Antibody variants against a stage 0 sporulation protein A homolog

The target is a stage 0 sporulation protein A homolog, or possibly one domain of it. The site centers on a helix bearing both acidic and hydrophobic side chains, bordered by a strand and loops. The binder is an antibody Fv.

Target sequence: MKTILYVDDNPLDIELTLEAIKENQILNPIIVANDGLEALAYLKSEGIYAKRKPGNPCMVLLDLKMPRMDGLEFLAIVKKAENYKRIPVILLTSSREESDLIKGYNLGVNAYVVKPLDFLALIEVVKQIGIFWAIINELPSE

Starting design: VH: QITLKESGPTLVKPTQTLTLTCTFSGFFNKHNKNIISWIRQPPGKALEWLASIDDDDDKYYNPSLKSRLTVTKDTSKNQVVLTMTNMDPVDTATYYCAREVRRMFLYWGQGTLVTVSS VL: DIQMTQSPSSLSTSVGDRVTITCRASQDIDKRLAWYQQKPGKAPKLLIYDATKLMSGVASRFSGSGSGTDFTFTISSLQPEDVATYFCQQAYSSSPTFGQGTKLEIK

In silico complex, binder last:
Amino acid sequence: MKTILYVDDNPLDIELTLEAIKENQILNPIIVANDGLEALAYLKSEGIYAKRKPGNPCMVLLDLKMPRMDGLEFLAIVKKAENYKRIPVILLTSSREESDLIKGYNLGVNAYVVKPLDFLALIEVVKQIGIFWAIINELPSE
Amino acid sequence: QITLKESGPTLVKPTQTLTLTCTFSGFFNKHNKNIISWIRQPPGKALEWLASIDDDDDKYYNPSLKSRLTVTKDTSKNQVVLTMTNMDPVDTATYYCAREVRRMFLYWGQGTLVTVSS
Amino acid sequence: DIQMTQSPSSLSTSVGDRVTITCRASQDIDKRLAWYQQKPGKAPKLLIYDATKLMSGVASRFSGSGSGTDFTFTISSLQPEDVATYFCQQAYSSSPTFGQGTKLEIK
Repeated sequence: MKTILYVDDNPLDIELTLEAIKENQILNPIIVANDGLEALAYLKSEGIYAKRKPGNPCMVLLDLKMPRMDGLEFLAIVKKAENYKRIPVILLTSSREESDLIKGYNLGVNAYVVKPLDFLALIEVVKQIGIFWAIINELPSE
Repeated sequence: QITLKESGPTLVKPTQTLTLTCTFSGFFNKHNKNIISWIRQPPGKALEWLASIDDDDDKYYNPSLKSRLTVTKDTSKNQVVLTMTNMDPVDTATYYCAREVRRMFLYWGQGTLVTVSS
Repeated sequence: DIQMTQSPSSLSTSVGDRVTITCRASQDIDKRLAWYQQKPGKAPKLLIYDATKLMSGVASRFSGSGSGTDFTFTISSLQPEDVATYFCQQAYSSSPTFGQGTKLEIK
């Protein structure tokens, strides 16, 4: 699928991230999950997502710091599951310093981006990890 | 991002009712409520929050001014209207509308100076 | 109402200097604090939300810290374009309130 799963519980970060994506004419459907439990429910088609058609998102934008199931717990579950382990994951961090620290833990994620999300930074990361084909975009081809 | 612009009279006589309109456009995030707020600033003084209105037509007022304030919304025109009764010279201020998320004011209009004098 | 007390009320310093402005809340507001910059005749501009997070496009020389009742706003190296009045604002209660401001000038 070309759905983006965005996992974050901060309304201000969500506002700025969705603004960056939608105002730059990225048309991919975005599902916002407010913690790791909701994100897993989406992947498994459970709870409020029980009627969704199964299928993996094209990428996950993941914030690590969340109250019920933090991003590390979610990531550990996803990376062990045969059905989900190949889903591209981009970690959203609060600073460049945090990104550098987290890279040292070797979490098996595809990329890191500092919040608030910058459109050009996202596109560069998506190209770098080889999933630009999943982006639905109305920008002029030239 | 949302853009906002205030409009209305710049001069009001004491005891009159002030009516200001905020016209907004641009990005609307369906995952957050679209809350528009009014804030004023007397010349050389601190900002003062007046009122807020959300997508569910819930309204919030500064308790010290609540008896004088009414905020309404016209979704067909992307407008929020503030009414403030019984204006006094101490109400002379620049009036702003702003996009609010969790009680923080992310984006502001340019403001309109309202002078209250005879 | 939650009272927000800023210090100092004005500050005059040189280009390249480190600037520190403090804000104290009359009660614990967690990290529910914003910092705004206002230039003469202009609307306030949100620089920092949730005490420490920079808005998009805000220079990295700006930073915020603190939680609870005591908060600090810092400009690591003052630039000429940073001349403005700076305000803190609590976003904890249902009635947001602002500090009185700090007027920053270059001597």

Heavy-chain residues carry the prefix H:, light-chain residues L:, and target residues no prefix. Numbering runs sequentially along each chain. The target helix extends from P11 to E23, the strand includes I30 to V32, and the loops contribute N10, S94, K115 and P116. All structures are computer models, and the binding effects are predicted from them rather than measured. Each trial is built on the best design so far and compared with it.

1. The mutation H:N32L, in CDR-H1, sharply reduces predicted binding. In the starting design, the asparagine rests against P11 and hydrogen bonds to both the P11 backbone and E15. Leucine is similar in size, but its side chain cannot form these bonds, which may be why the variant has no reliable modelled position on the target. H:N32 stays.

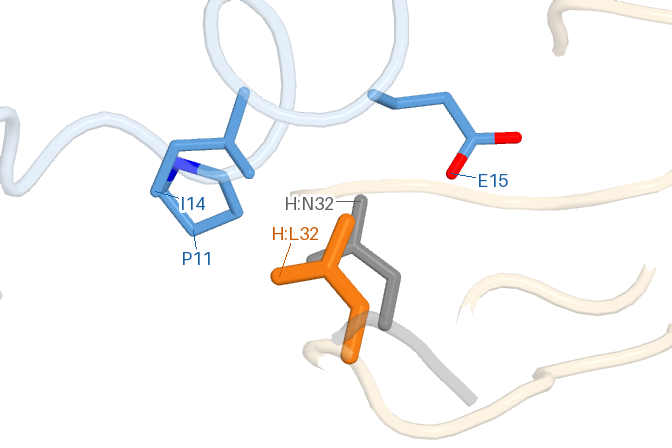
H:N32L beside P11, I14 and E15, with the old side chain in gray, the new one in orange and target residues in blue. Dashes in these pictures mark polar contacts in a single prediction; the text follows the consensus of the predictions, so the two can differ.

2. One residue earlier in the loop, H:H31M has a strongly negative predicted effect. The histidine ring lies against L18 on the helix and V32 on the strand, whereas the methionine variant cannot be placed with confidence. A flexible chain may be a poor substitute for a flat ring spanning these two parts of the target. The mutation is dropped.

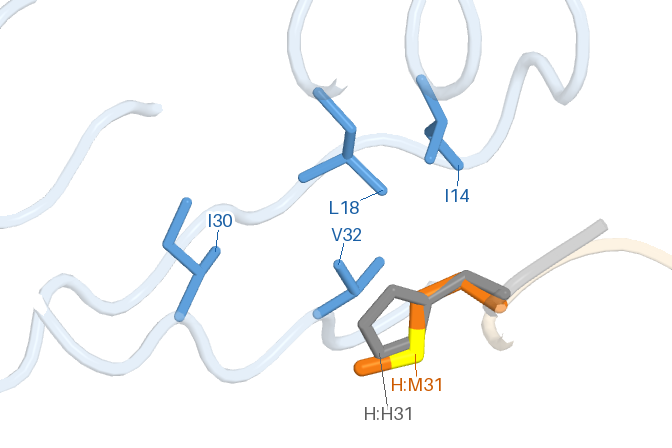
H:H31M with target residues I14, L18, I30 and V32.

3. With H:N32G, computed binding goes down steeply. Glycine removes the side chain that meets P11 and E15 and gives the loop more freedom, and no dependable complex emerges. Since leucine also fares badly, the likely requirement is the hydrogen-bonding amide of asparagine, which is retained.

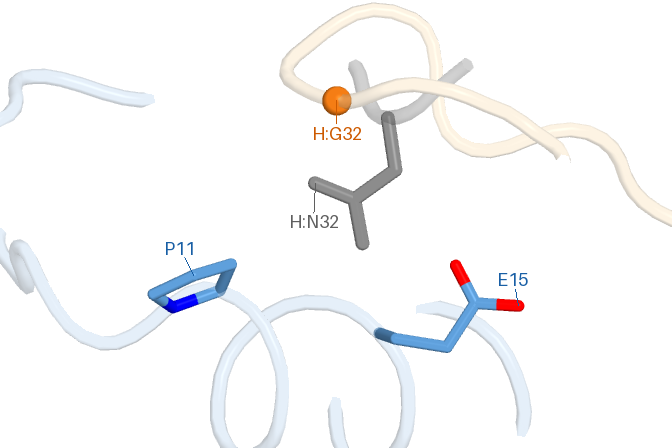
H:N32G next to target residues P11 and E15.

4. Also in CDR-H1, H:N29D is predicted to impair binding severely. The original asparagine hydrogen bonds to E15. Aspartate keeps nearly the same shape but replaces a hydrogen-bond donor with a negative charge, which would be expected to repel the glutamate. The variant's own contacts are uncertain, and it is set aside.

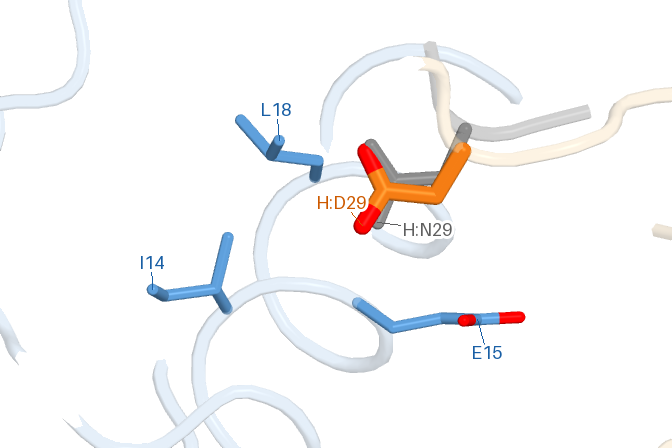
H:N29D near target residues I14, E15 and L18.

5. Predicted binding is reduced by H:F27L. This CDR-H1 phenylalanine lies along the helix against L18, E19, K22 and E23, where even the charged residues offer hydrocarbon segments for packing. Leucine remains hydrophobic but probably covers this broad patch less well, although the model is too uncertain to show it. H:F27 stays.

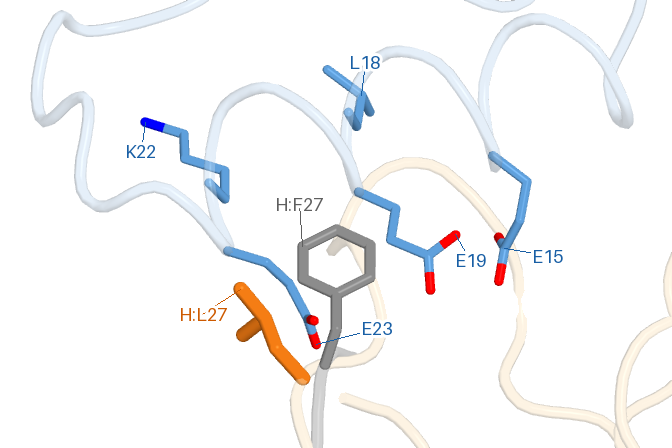
H:F27L overlaid on the earlier design's pose, with target residues L18, E19, K22 and E23.

6. The mutation H:N29L causes a large fall in computed binding. Leucine has no side-chain donor to replace the asparagine's bond to E15, and the antibody finds no convincing orientation. With both an acidic and a nonpolar replacement disfavored, the simplest inference is that this position needs to donate a hydrogen bond. The asparagine is kept.

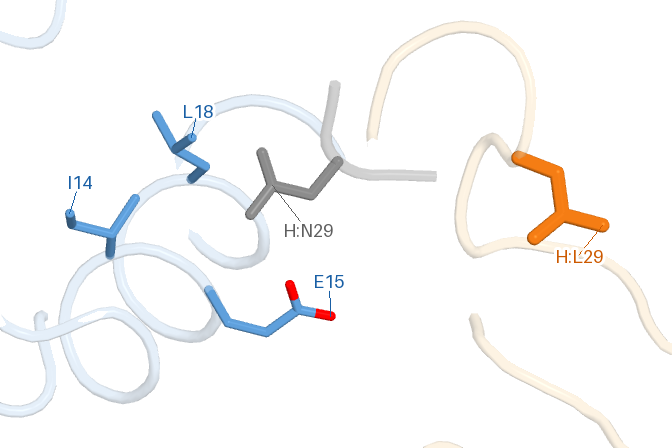
H:N29L superimposed on the earlier design's pose, beside target residues I14, E15 and L18.

7. For H:F27D, the predicted effect is negative. Aspartate gives up the ring that covers the helix and would bring a negative charge near E19 and E23, though its actual placement is unresolved. Neutral leucine is also disfavored, so lost aromatic packing is a more general explanation than repulsion alone. The mutation is not kept.

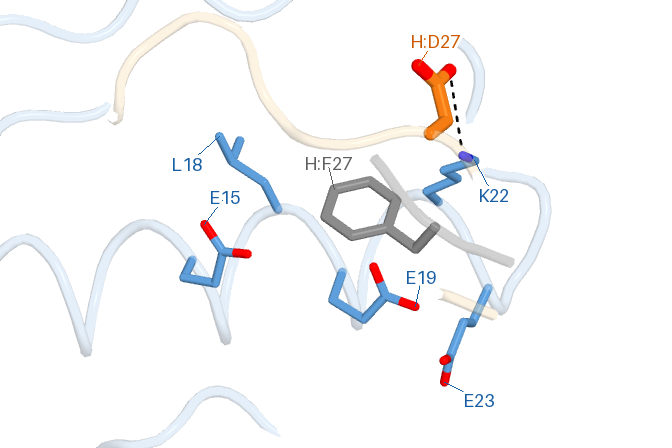
H:F27D with target residues L18, E19, K22 and E23.

8. In CDR-H3, H:Y107N greatly reduces predicted binding. The tyrosine both leans on E19 and hydrogen bonds to it. Asparagine is also polar, but it is probably too short to make the same bond and has no ring for packing. The variant yields no trustworthy pose, and H:Y107 remains.

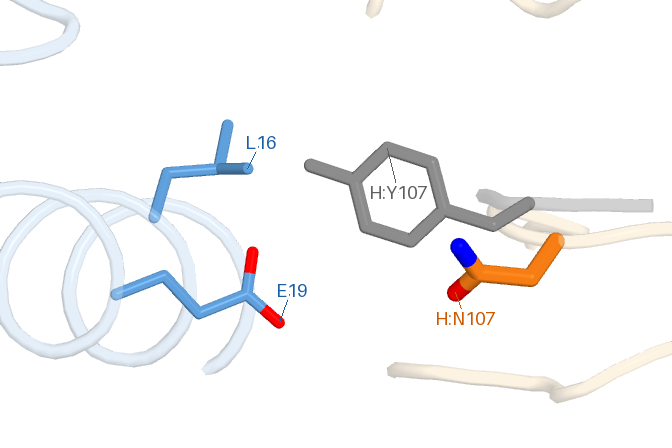
H:Y107N near target residues L16 and E19.

9. In CDR-H1, H:H31Y improves predicted binding. Tyrosine preserves the histidine's packing against L18 and V32 and adds hydrogen bonds to the backbone of I30 and V32. Its hydroxyl can both donate and accept, which suits the exposed backbone groups of a strand. Together with the methionine result, this suggests that the position favors a ring with a polar tip long enough to reach the strand. H:H31Y is carried forward.

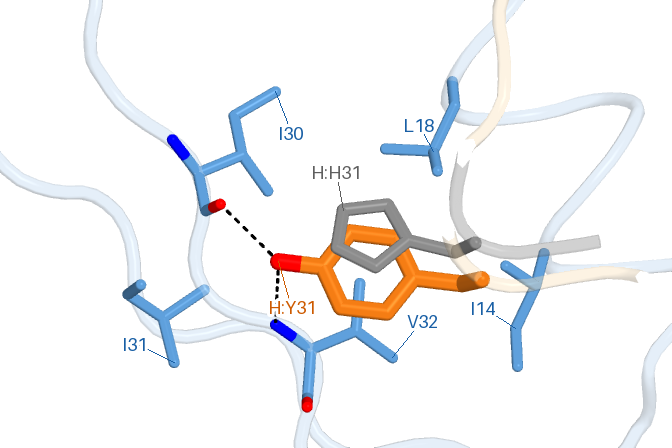
H:H31Y with target residues I14, L18, I30, I31 and V32.

10. Pairing L:R32G in CDR-L1 with L:D50G in CDR-L2 sends computed binding far down. Beforehand, L:R32 only grazes L12, while L:D50 hydrogen bonds to N10. The glycines remove both side chains and may loosen the loops, and the resulting complex is poorly defined. The loss cannot be assigned to either mutation alone, and both are dropped.

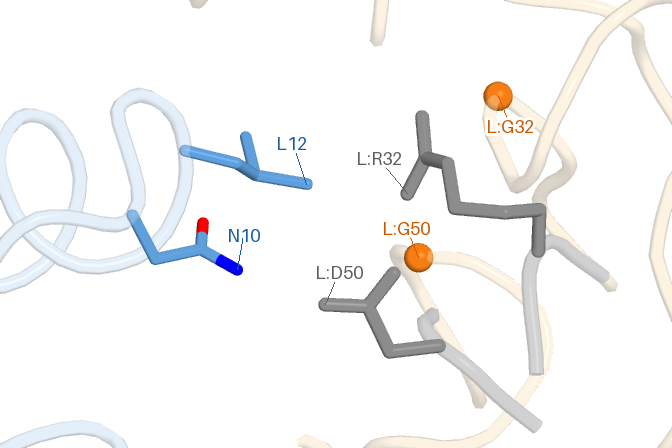
L:D50G and L:R32G beside target residues N10 and L12.

11. Together, H:L106G in CDR-H3 and L:Y49D in the light-chain framework are predicted to impair binding greatly. H:L106 contacts L12 and E15, while L:Y49 covers L12 and L16 and hydrogen bonds to D13. The pair strips hydrophobic surface from around L12 and would set an acid near D13. Either could matter, but no reliable pose is available to distinguish them. Neither mutation is kept.

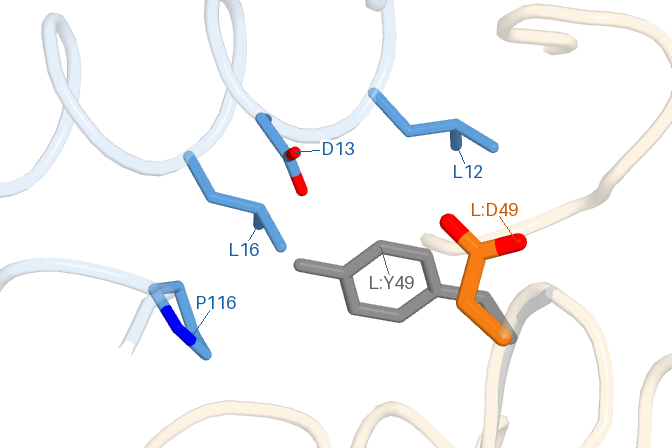
L:Y49D overlaid on the earlier design's pose, with target residues L12, D13, L16 and P116.

12. With H:R102D in CDR-H3, computed binding goes up. Both the arginine and the aspartate sit against P11, so the contacts do not explain the gain. A shorter or negatively charged side chain may suit the start of a helix, where the backbone carries partial positive charge, but this is an inference. H:R102D joins H:H31Y in the best design so far.

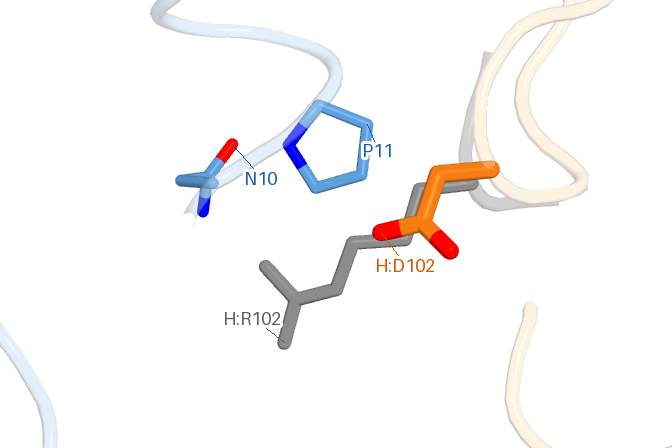
H:R102D next to target residues N10 and P11.

13. The combination of H:L106F and the CDR-L2 mutation L:S56D has a strongly negative predicted effect. The leucine fits against L12 and E15, and the serine just brushes P116. Phenylalanine might crowd the helix, or aspartate might be costly to shield from water at the interface edge. The new arrangement is uncertain and the effects are not separated, so neither explanation is established. Both mutations are discarded.

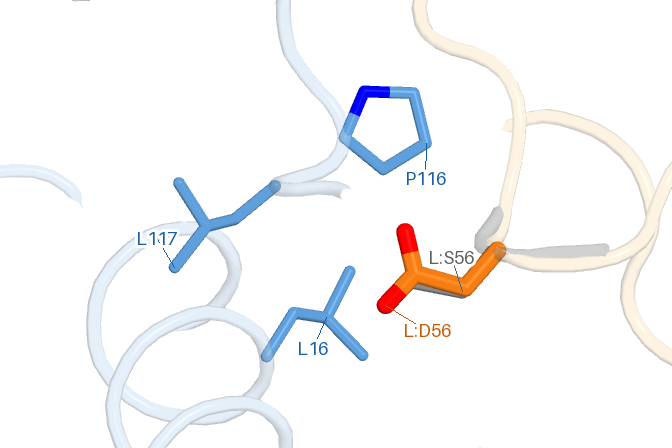
L:S56D superimposed on the earlier design's pose, near target residues L16, P116 and L117.

14. When H:D102T accompanies L:Y49T, predicted binding is greatly reduced. H:T102 still touches P11. L:T49 keeps contact with L12 but loses the tyrosine's packing against L16 and its hydrogen bond to D13, and the neighboring bond from L:D50 to N10 disappears too. The visible losses point to the shorter light-chain residue, although removing the charge of H:D102 may contribute. The pair is not carried forward.

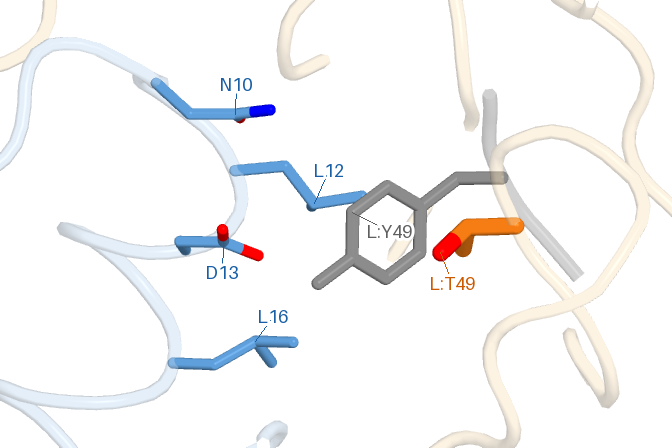
L:Y49T with target residues N10, L12, D13 and L16.

15. The adjacent mutations L:Y49R and L:D50N lower computed binding. The arginine keeps contact with L12 and forms a salt bridge with D13, but L:K53 loses its own bridge to D13. L:R49 also leaves L16, while H:L106 gains contact with L16 and loses it with E15. L:N50 only skims N10, where aspartate made a hydrogen bond. The new salt bridge thus appears to replace an existing one without making up for the other losses. Both mutations are dropped.

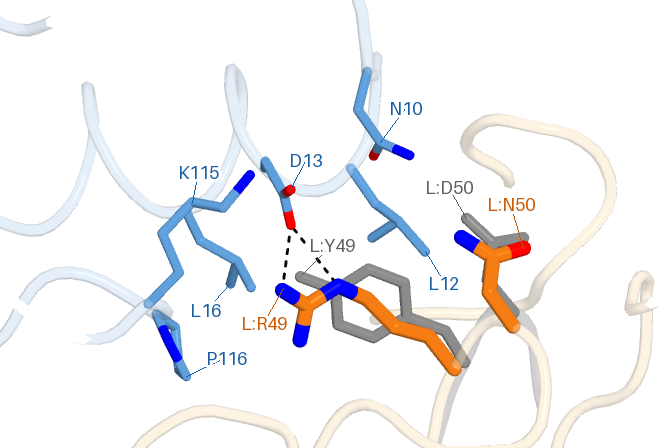
L:Y49R and L:D50N among target residues N10, L12, D13, L16, K115 and P116.

16. Combining H:M104T in CDR-H3 with L:K31D in CDR-L1 is predicted to improve binding. Threonine rests against L12 as methionine did, and neither L:K31 nor L:D31 makes a consistent target contact. The contacts therefore offer no clear cause. The less flexible threonine or the altered light-chain charge could be responsible, and both mutations are carried forward.

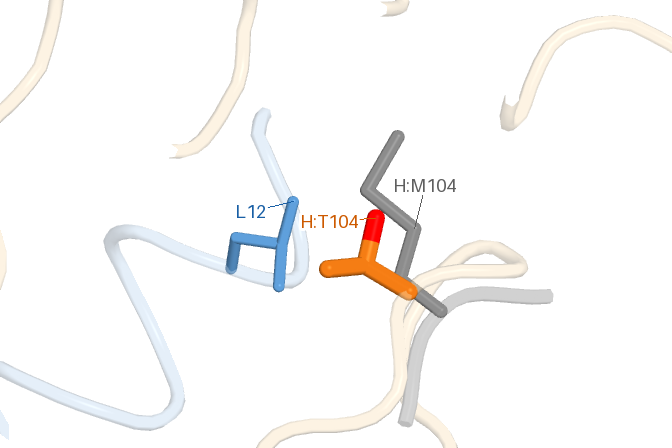
H:M104T beside target residue L12.

17. Within CDR-H3, H:V101I and H:T104N together reduce predicted binding. Isoleucine retains the valine's contacts with P11, L12 and E15, and asparagine still meets L12. Elsewhere, the backbone hydrogen bond from H:Q1 to E23 is lost, as is the packing of H:Y31 against L18 and of H:D102 against L12. The new side chains may shift how the antibody sits on the helix, though neither can be singled out. The pair is set aside.

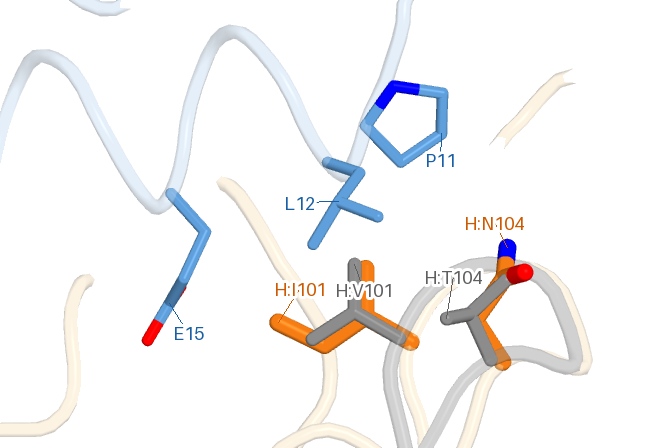
H:V101I and H:T104N with target residues P11, L12 and E15.

The best design overall is that of trial 16, carrying H:H31Y, H:R102D, H:M104T and L:K31D. Its predicted binding is greatly improved over the start, and its interface is modelled with confidence.

Final design: VH: QITLKESGPTLVKPTQTLTLTCTFSGFFNKYNKNIISWIRQPPGKALEWLASIDDDDDKYYNPSLKSRLTVTKDTSKNQVVLTMTNMDPVDTATYYCAREVDRTFLYWGQGTLVTVSS VL: DIQMTQSPSSLSTSVGDRVTITCRASQDIDDRLAWYQQKPGKAPKLLIYDATKLMSGVASRFSGSGSGTDFTFTISSLQPEDVATYFCQQAYSSSPTFGQGTKLEIK

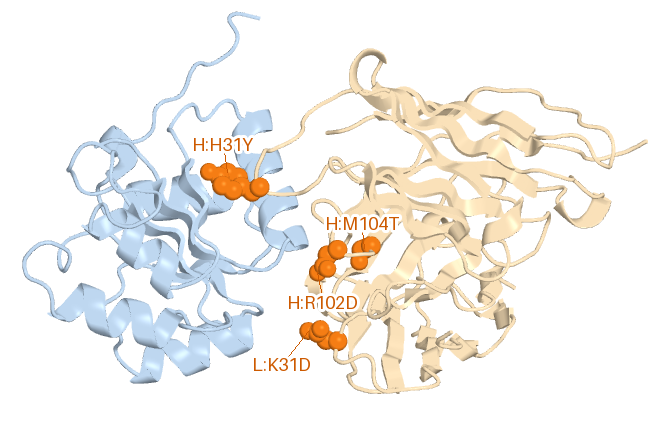
The final complex, with the target in pale blue, the binder in pale orange and side chains that differ from the start as orange spheres.

Against this target, the predictions favor a binder that gives the helix's acidic residues polar partners while covering its hydrophobic ones. E15 is met by the amides of H:N29 and H:N32 and by a salt bridge from H:R99. E19 is met by H:Y107, and D13 by L:Y49 and L:K53, with L:D50 bonding to nearby N10. Aromatic side chains are preferred at H:27, along the helix, and at H:31, where tyrosine spans L18 and V32 and reaches the strand backbone.

Around P11, L12 and L16, the favored arrangement uses compact side chains at H:V101, H:D102 and H:T104, supported by hydrophobic packing from H:L106, L:Y49 and L:M55. The gain with H:T104 is seen only alongside L:D31. The predictions argue against removing the hydrogen-bond donors around E15 or replacing the rings at H:27, H:31 and H:107 with nonaromatic side chains. On the less direct evidence of paired mutations, they also discourage replacing L:Y49 or L:D50, enlarging H:V101, and either shrinking or enlarging H:L106.